Researcher: Which surface of the target does the binder cover? The target is a DUF4274 domain-containing protein from Flavobacterium, possibly just one domain of it, and the binder is a 90-residue minibinder.

Target sequence: MFKRKSELYNYIQKYKDYDSDFWSSGHGNLEILSMLLKFTDNSWELLKNEIAEWNSNEIEILANALCDNESWYYQESLEINLPQRSHLFAYIFATIETNVAFDLLDDFEFIFKGKPKEKNLLEMIKIQIENIKLHPSVNLFYPKDRINTIEKEIIEKIKASS

Starting binder: MLILRAKSDEALRKLLELLKLLKPHGIEVFVKGRRVFVFILRNDNPKRVIKELAEKHGIEVLNSGSIVEFRGKVYEIFTGEDFEEFIRSL

Modeller: It covers an acidic and aromatic stretch from target Asp17 to Phe22, and a hydrophobic patch at Leu140 and Phe141, with Asp103 and Asp106 nearby. All structures and binding effects here are computed rather than measured. Each mutant is compared with the parent, the best design so far.

Researcher: True or false: with binder Arg42 to Glu, Gly65 to Ser and Phe78 to Thr, binding falls below the parent's.

Modeller: True, predicted binding is far weaker, with no reliable placement on the target. In the parent, loop residue Arg42 rests against target Asn57, Gly65 grazes target Asp21, and Phe78 lies against target Tyr18 and Phe22. Adding negative charge near an acidic surface and removing an aromatic ring could both hurt, but their effects cannot be separated.

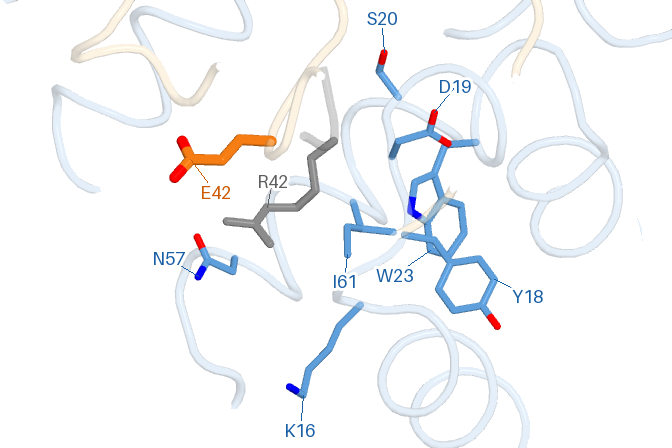
Binder Arg42 to Glu, laid onto the parent's pose near target Asp19 and Asn57, with the old side chain gray, the new one orange and target residues blue. Throughout, dashed lines are the polar contacts of just the one model drawn; the text counts only contacts that most of the models share.

Researcher: Do Asn45 to Gln, Arg48 to Leu and Ser64 to Asn weaken or strengthen the grip?

Modeller: They greatly weaken it in the prediction, again leaving the pose uncertain. In the parent's second helix, Asn45 hydrogen-bonds to target Tyr142 and the Asp103 backbone, while Arg48 forms a salt bridge with target Asp106 and bonds to the Phe141 backbone. Binder Ser64 only brushes target Asp21. Leucine cannot make arginine's polar contacts, a plausible cost, though no substitution is isolated.

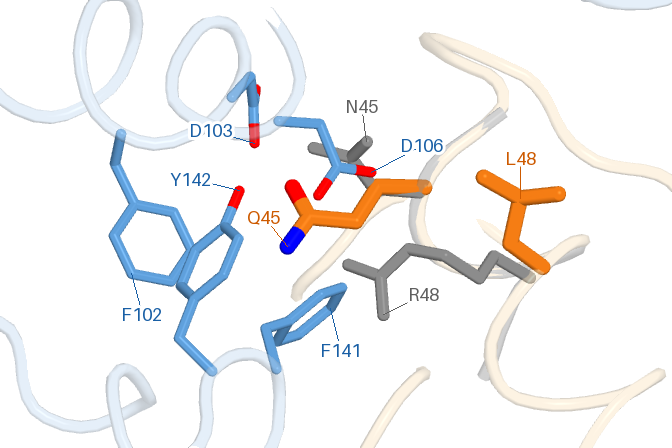
Binder Asn45 to Gln and Arg48 to Leu, laid onto the parent's pose near target Asp103, Asp106 and Phe141.

Researcher: Rank Arg35 to Ile, Asp44 to Asn and Phe78 to Tyr together against the parent.

Modeller: The mutant is predicted to be far stronger and becomes the parent. Binder Asp44, in the second helix, hydrogen-bonds to target Ser20 but sits near the like charge of Asp21. Asparagine drops that charge, keeps the bond and also reaches target Ser24. Binder Tyr78 preserves the ring packing and a backbone bond to target Asp19, and position 35 has no lasting target contact either way. Binder Leu41 loses target Asp17, and binder Asn45 loses Tyr142. Relief of repulsion is an attractive explanation, but the credit belongs to the set.

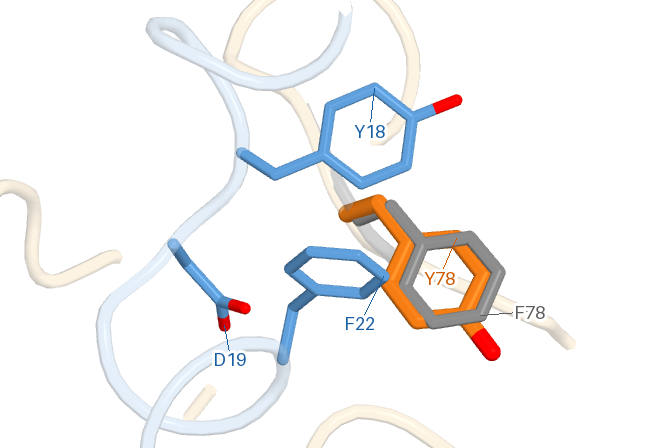
Binder Phe78 to Tyr, with target Tyr18, Asp19 and Phe22.

Researcher: True or false: Phe39 to Lys, Arg48 to Ile and Val49 to Phe leave the binder weaker.

Modeller: True, much weaker in the model. Binder Lys39, on the third strand, keeps the packing on target Asp19 and adds a bond to the Asp17 backbone. Binder Phe49 covers target Leu140 as well as Phe141. But Ile48 loses arginine's links to target Asp106 and Phe141, and neighbouring contacts rearrange, with binder Asn43 releasing target Glu60. The added contacts seemingly cannot offset the losses.

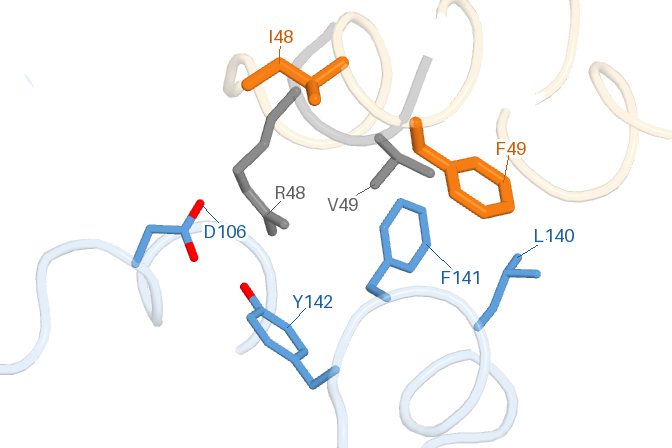
Binder Val49 to Phe and Arg48 to Ile, with target Asp106, Leu140 and Phe141.

Researcher: Does Ile40 to Val loosen or tighten the hold?

Modeller: Neither; predicted binding is essentially unchanged, and the parent stays. On the third strand, isoleucine only skims target Asp19 and Ser20 in this comparison, whereas valine shows backbone hydrogen bonding to Ser20, and binder Leu41 regains target Asp17. Isoleucine makes that bonding in other models, so either branched side chain probably supports it.

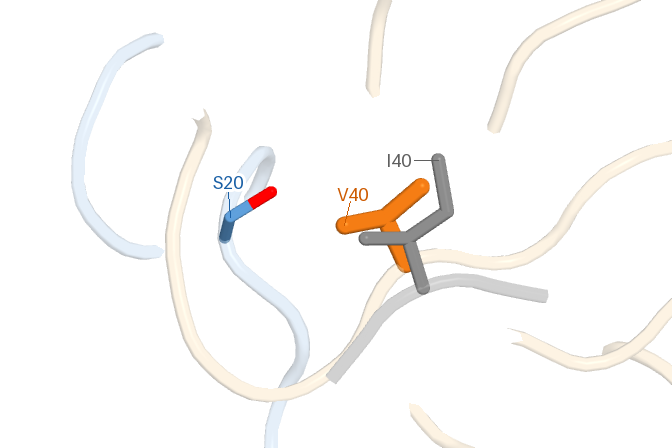
Binder Ile40 to Val, with target Ser20.

Researcher: Which binds more strongly, Phe30 to Tyr or the parent?

Modeller: Neither; they look equivalent in the prediction, so Phe30 stays. On the binder's second strand, neither ring holds a steady contact with the target, so the added hydroxyl apparently has little to contribute.

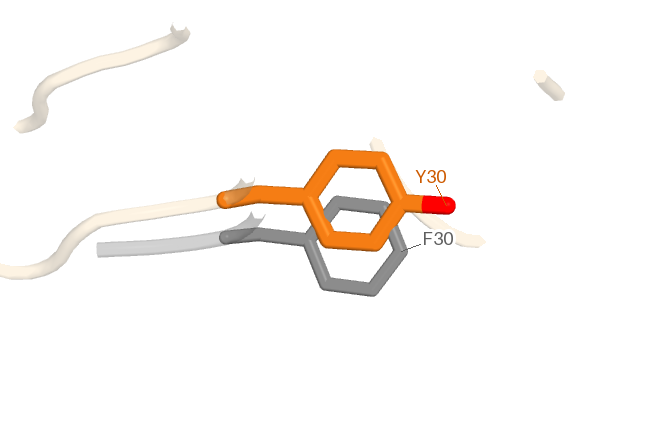
Binder Phe30 to Tyr, with no target residue close enough to draw.

Researcher: True or false: Ser64 to Asp makes binding worse.

Modeller: False; it is predicted to bind better and becomes the parent. Serine, on the fourth strand, has no persistent target contact. Aspartate sits close to target Asp21, and binder Pro46 loses its packing on target Phe141. Like charges normally repel, so these contacts do not explain the gain.

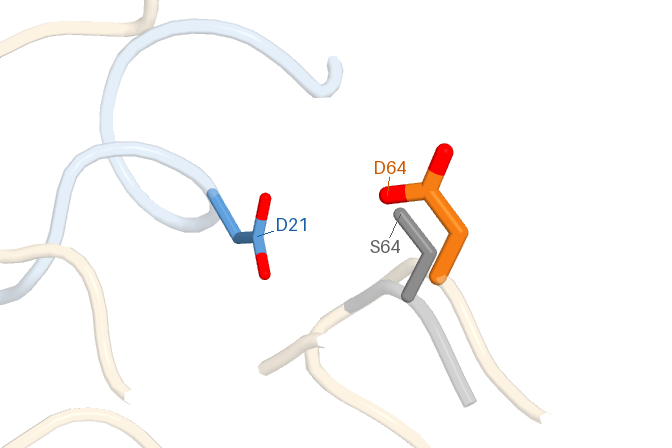
Binder Ser64 to Asp, with target Asp21.

Researcher: Does Asp64 to Ala weaken or strengthen binding?

Modeller: It weakens predicted binding, so Asp64 stays. Alanine removes the like-charge pairing, just grazing target Asp21, and binder Pro46 returns to target Phe141. Aspartate thus outperforms both serine and alanine, perhaps through an effect on the binder's own shape.

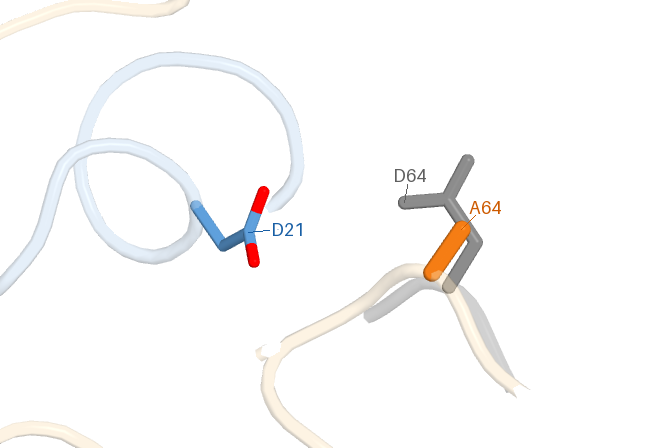
Binder Asp64 to Ala, with target Asp21.

Researcher: Rank Gly65 to Arg against the parent.

Modeller: The parent is predicted to bind more strongly. Like glycine, arginine makes only glancing contact with target Asp21, forming no salt bridge. Binder Ser66 gains a hydrogen bond to target Asp19, and binder Asp64 no longer sits near Asp21. Placing an opposite charge nearby is evidently not enough; the fourth strand may need glycine's small size or backbone freedom.

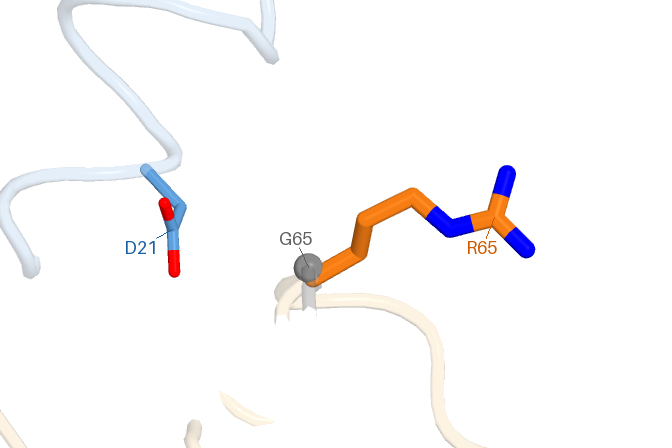
Binder Gly65 to Arg, with target Asp21.

Researcher: True or false: with Leu21 to Phe, the binder holds the target less well.

Modeller: True, far less well by the prediction. Leucine, in the binder's first helix, packs against target Leu140, whereas phenylalanine hardly reaches it, though binder Pro46 regains target Phe141. The flat, rigid ring probably fits poorly where a branched side chain nestles, so a larger hydrophobic residue need not pack better.

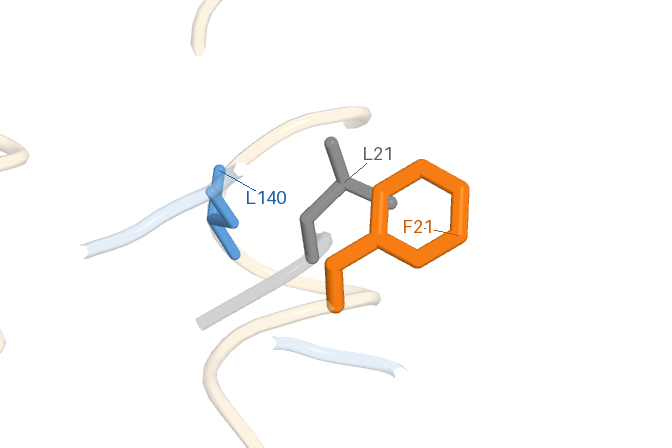
Binder Leu21 to Phe, with target Leu140.

Researcher: Does Arg48 to Phe loosen or tighten the grip?

Modeller: It loosens the modelled grip sharply. The salt bridge to target Asp106 and the hydrogen bond to the Phe141 backbone vanish, leaving a ring that merely brushes Asp106. Binder Pro46 touching target Phe141 does not compensate. This isolates position 48, suggesting that it needs arginine's charge and hydrogen-bond donors, which fits the mutants containing leucine or isoleucine there.

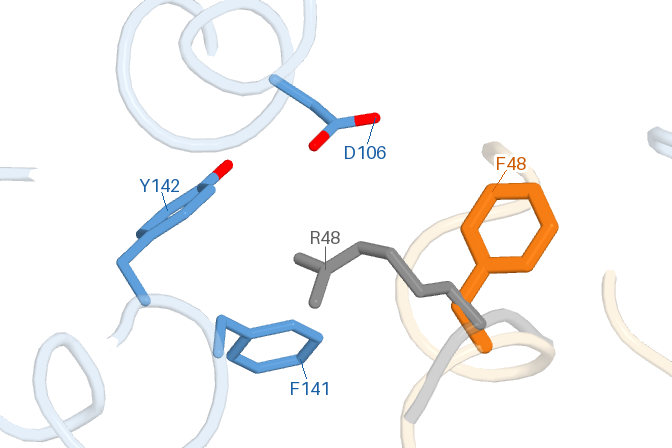
Binder Arg48 to Phe, with target Asp106, Phe141 and Tyr142.

Researcher: Which is stronger, His25 to Pro or the parent?

Modeller: The parent, by a wide predicted margin. In the loop after the binder's first helix, histidine hydrogen-bonds to target Ser137 and leans on Phe141. Proline does neither, although binder Asn45 picks up contact with target Asp106. The site probably benefits from a ring that both packs and bonds, and proline may also distort the loop.

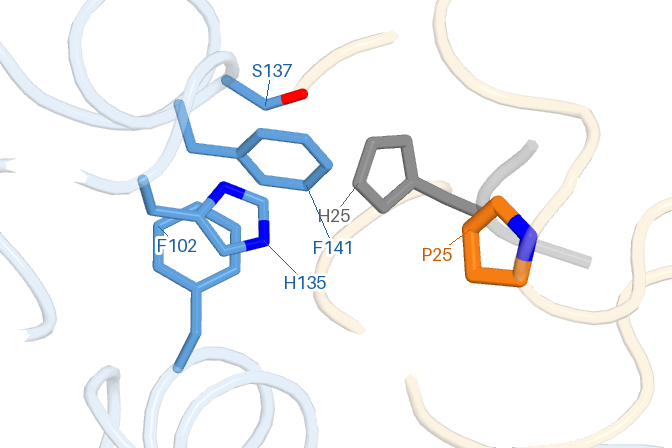
Binder His25 to Pro, with target His135, Ser137 and Phe141.

Researcher: True or false: Leu18 to Thr reduces binding.

Modeller: True, predicted binding drops. This first-helix leucine only grazes target Leu140; threonine loses even that, while binder Pro46 gains target Phe141. So light a contact hardly explains the drop. Threonine is more polar and less suited to helices, so it may unsettle the helix that presents binder Leu21 and Leu22.

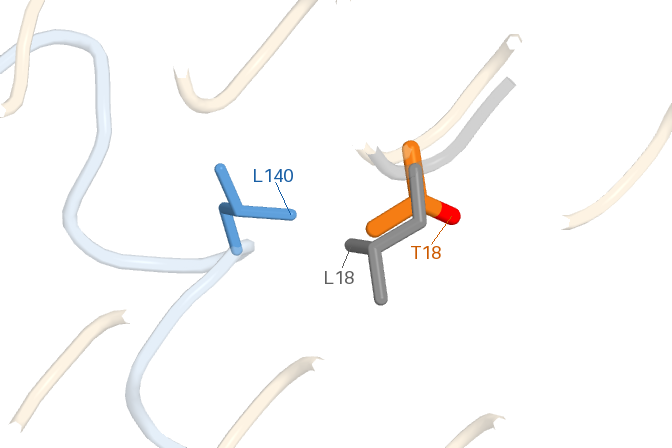
Binder Leu18 to Thr, with target Leu140.

Researcher: Do Val49 to Thr, Asp64 to Ser and Tyr78 to His strengthen or weaken the hold?

Modeller: They weaken it greatly in the prediction. Binder Val49 packs on target Phe141, but polar threonine only skims that patch. Ser64 has no steady contact and undoes an earlier gain. His78 keeps tyrosine's contacts with target Tyr18, Asp19 and Phe22. Binder Ile40 loses a backbone bond to target Ser20, while binder Asn45 and Pro46 regain Tyr142 and Phe141 respectively. Positions 49 and 64 are plausible causes, but histidine cannot be cleared.

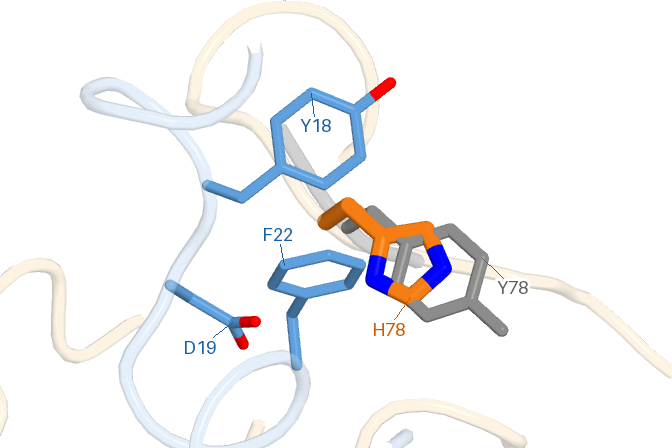
Binder Tyr78 to His, with target Tyr18, Asp19 and Phe22.

Researcher: Rank Asn45 to Lys against the parent.

Modeller: The parent comes out stronger in the model. Asparagine bonds to the target's Asp103 backbone and packs on Phe141. Lysine bonds to the Phe102 backbone instead, forms a salt bridge with Asp103, and touches Phe102, Asp106, Phe141 and Tyr142. Binder Asn43, however, loses target Glu60. The richer contacts do not account for the decline; confining a long, charged side chain may cost more than it returns.

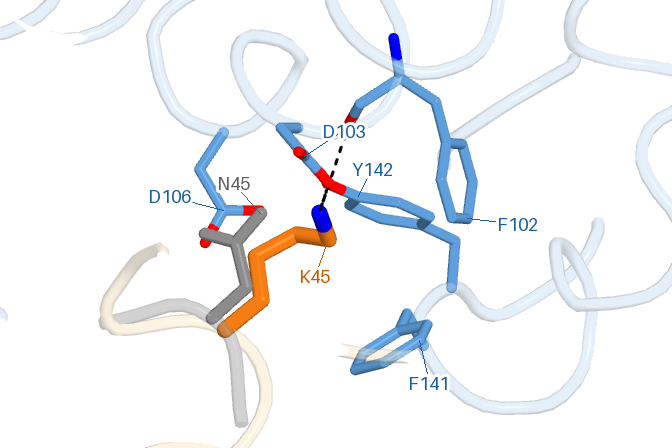
Binder Asn45 to Lys, with target Phe102, Asp103, Asp106 and Phe141.

Researcher: True or false: Gly65 to Ala binds less well than the parent.

Modeller: True, according to the prediction. Alanine still just brushes target Asp21. Binder Ser66 gains hydrogen bonds to target Asp19 and the Phe22 backbone, but binder Ile40 and Leu41 lose backbone bonds to Ser20. Since both alanine and arginine fare worse, even a small side chain may disturb the fit here.

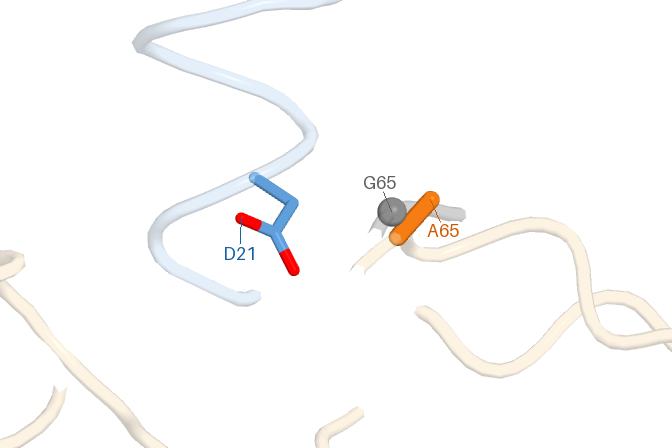
Binder Gly65 to Ala, with target Asp21.

Researcher: Which design is best overall?

Modeller: The one carrying Arg35 to Ile, Asp44 to Asn, Ser64 to Asp and Phe78 to Tyr. It is predicted to bind far better than the start, with a confidently modelled interface.

Final binder: MLILRAKSDEALRKLLELLKLLKPHGIEVFVKGRIVFVFILRNNNPKRVIKELAEKHGIEVLNDGSIVEFRGKVYEIYTGEDFEEFIRSL

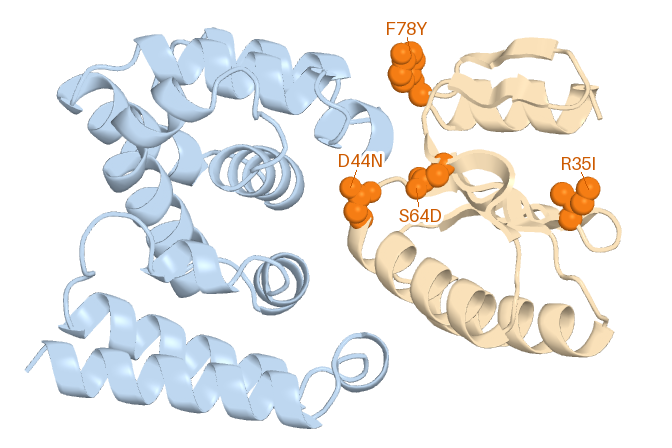
The final complex, with the target pale blue, the binder pale orange and side chains that differ from the start as orange spheres.

Researcher: What does this target want from a binder?

Modeller: The predictions favor covering target Leu140 and Phe141 with aliphatic side chains, binder Leu21, Leu22 and Val49, with Leu18 alongside. At the polar rim, they favor binder His25 reaching target Ser137, Arg48 pairing with Asp106, and a compact Asn45 at the Asp103 backbone.

Along target Asp17 to Ser24, the best design uses backbone bonds from binder positions 40, 41 and 78, Lys47 paired with Asp21, neutral Asn44 and aromatic Tyr78, though those last two substitutions are supported only as part of a group. Gly65 is preferred, as is Asp64 despite its acidic neighbour.

The predictions argue against hydrophobic replacements for Arg48, phenylalanine at 21, proline at 25, threonine at 18, lysine at 45 and adding a side chain at 65. Extra contacts or an opposite charge alone do not ensure better predicted binding.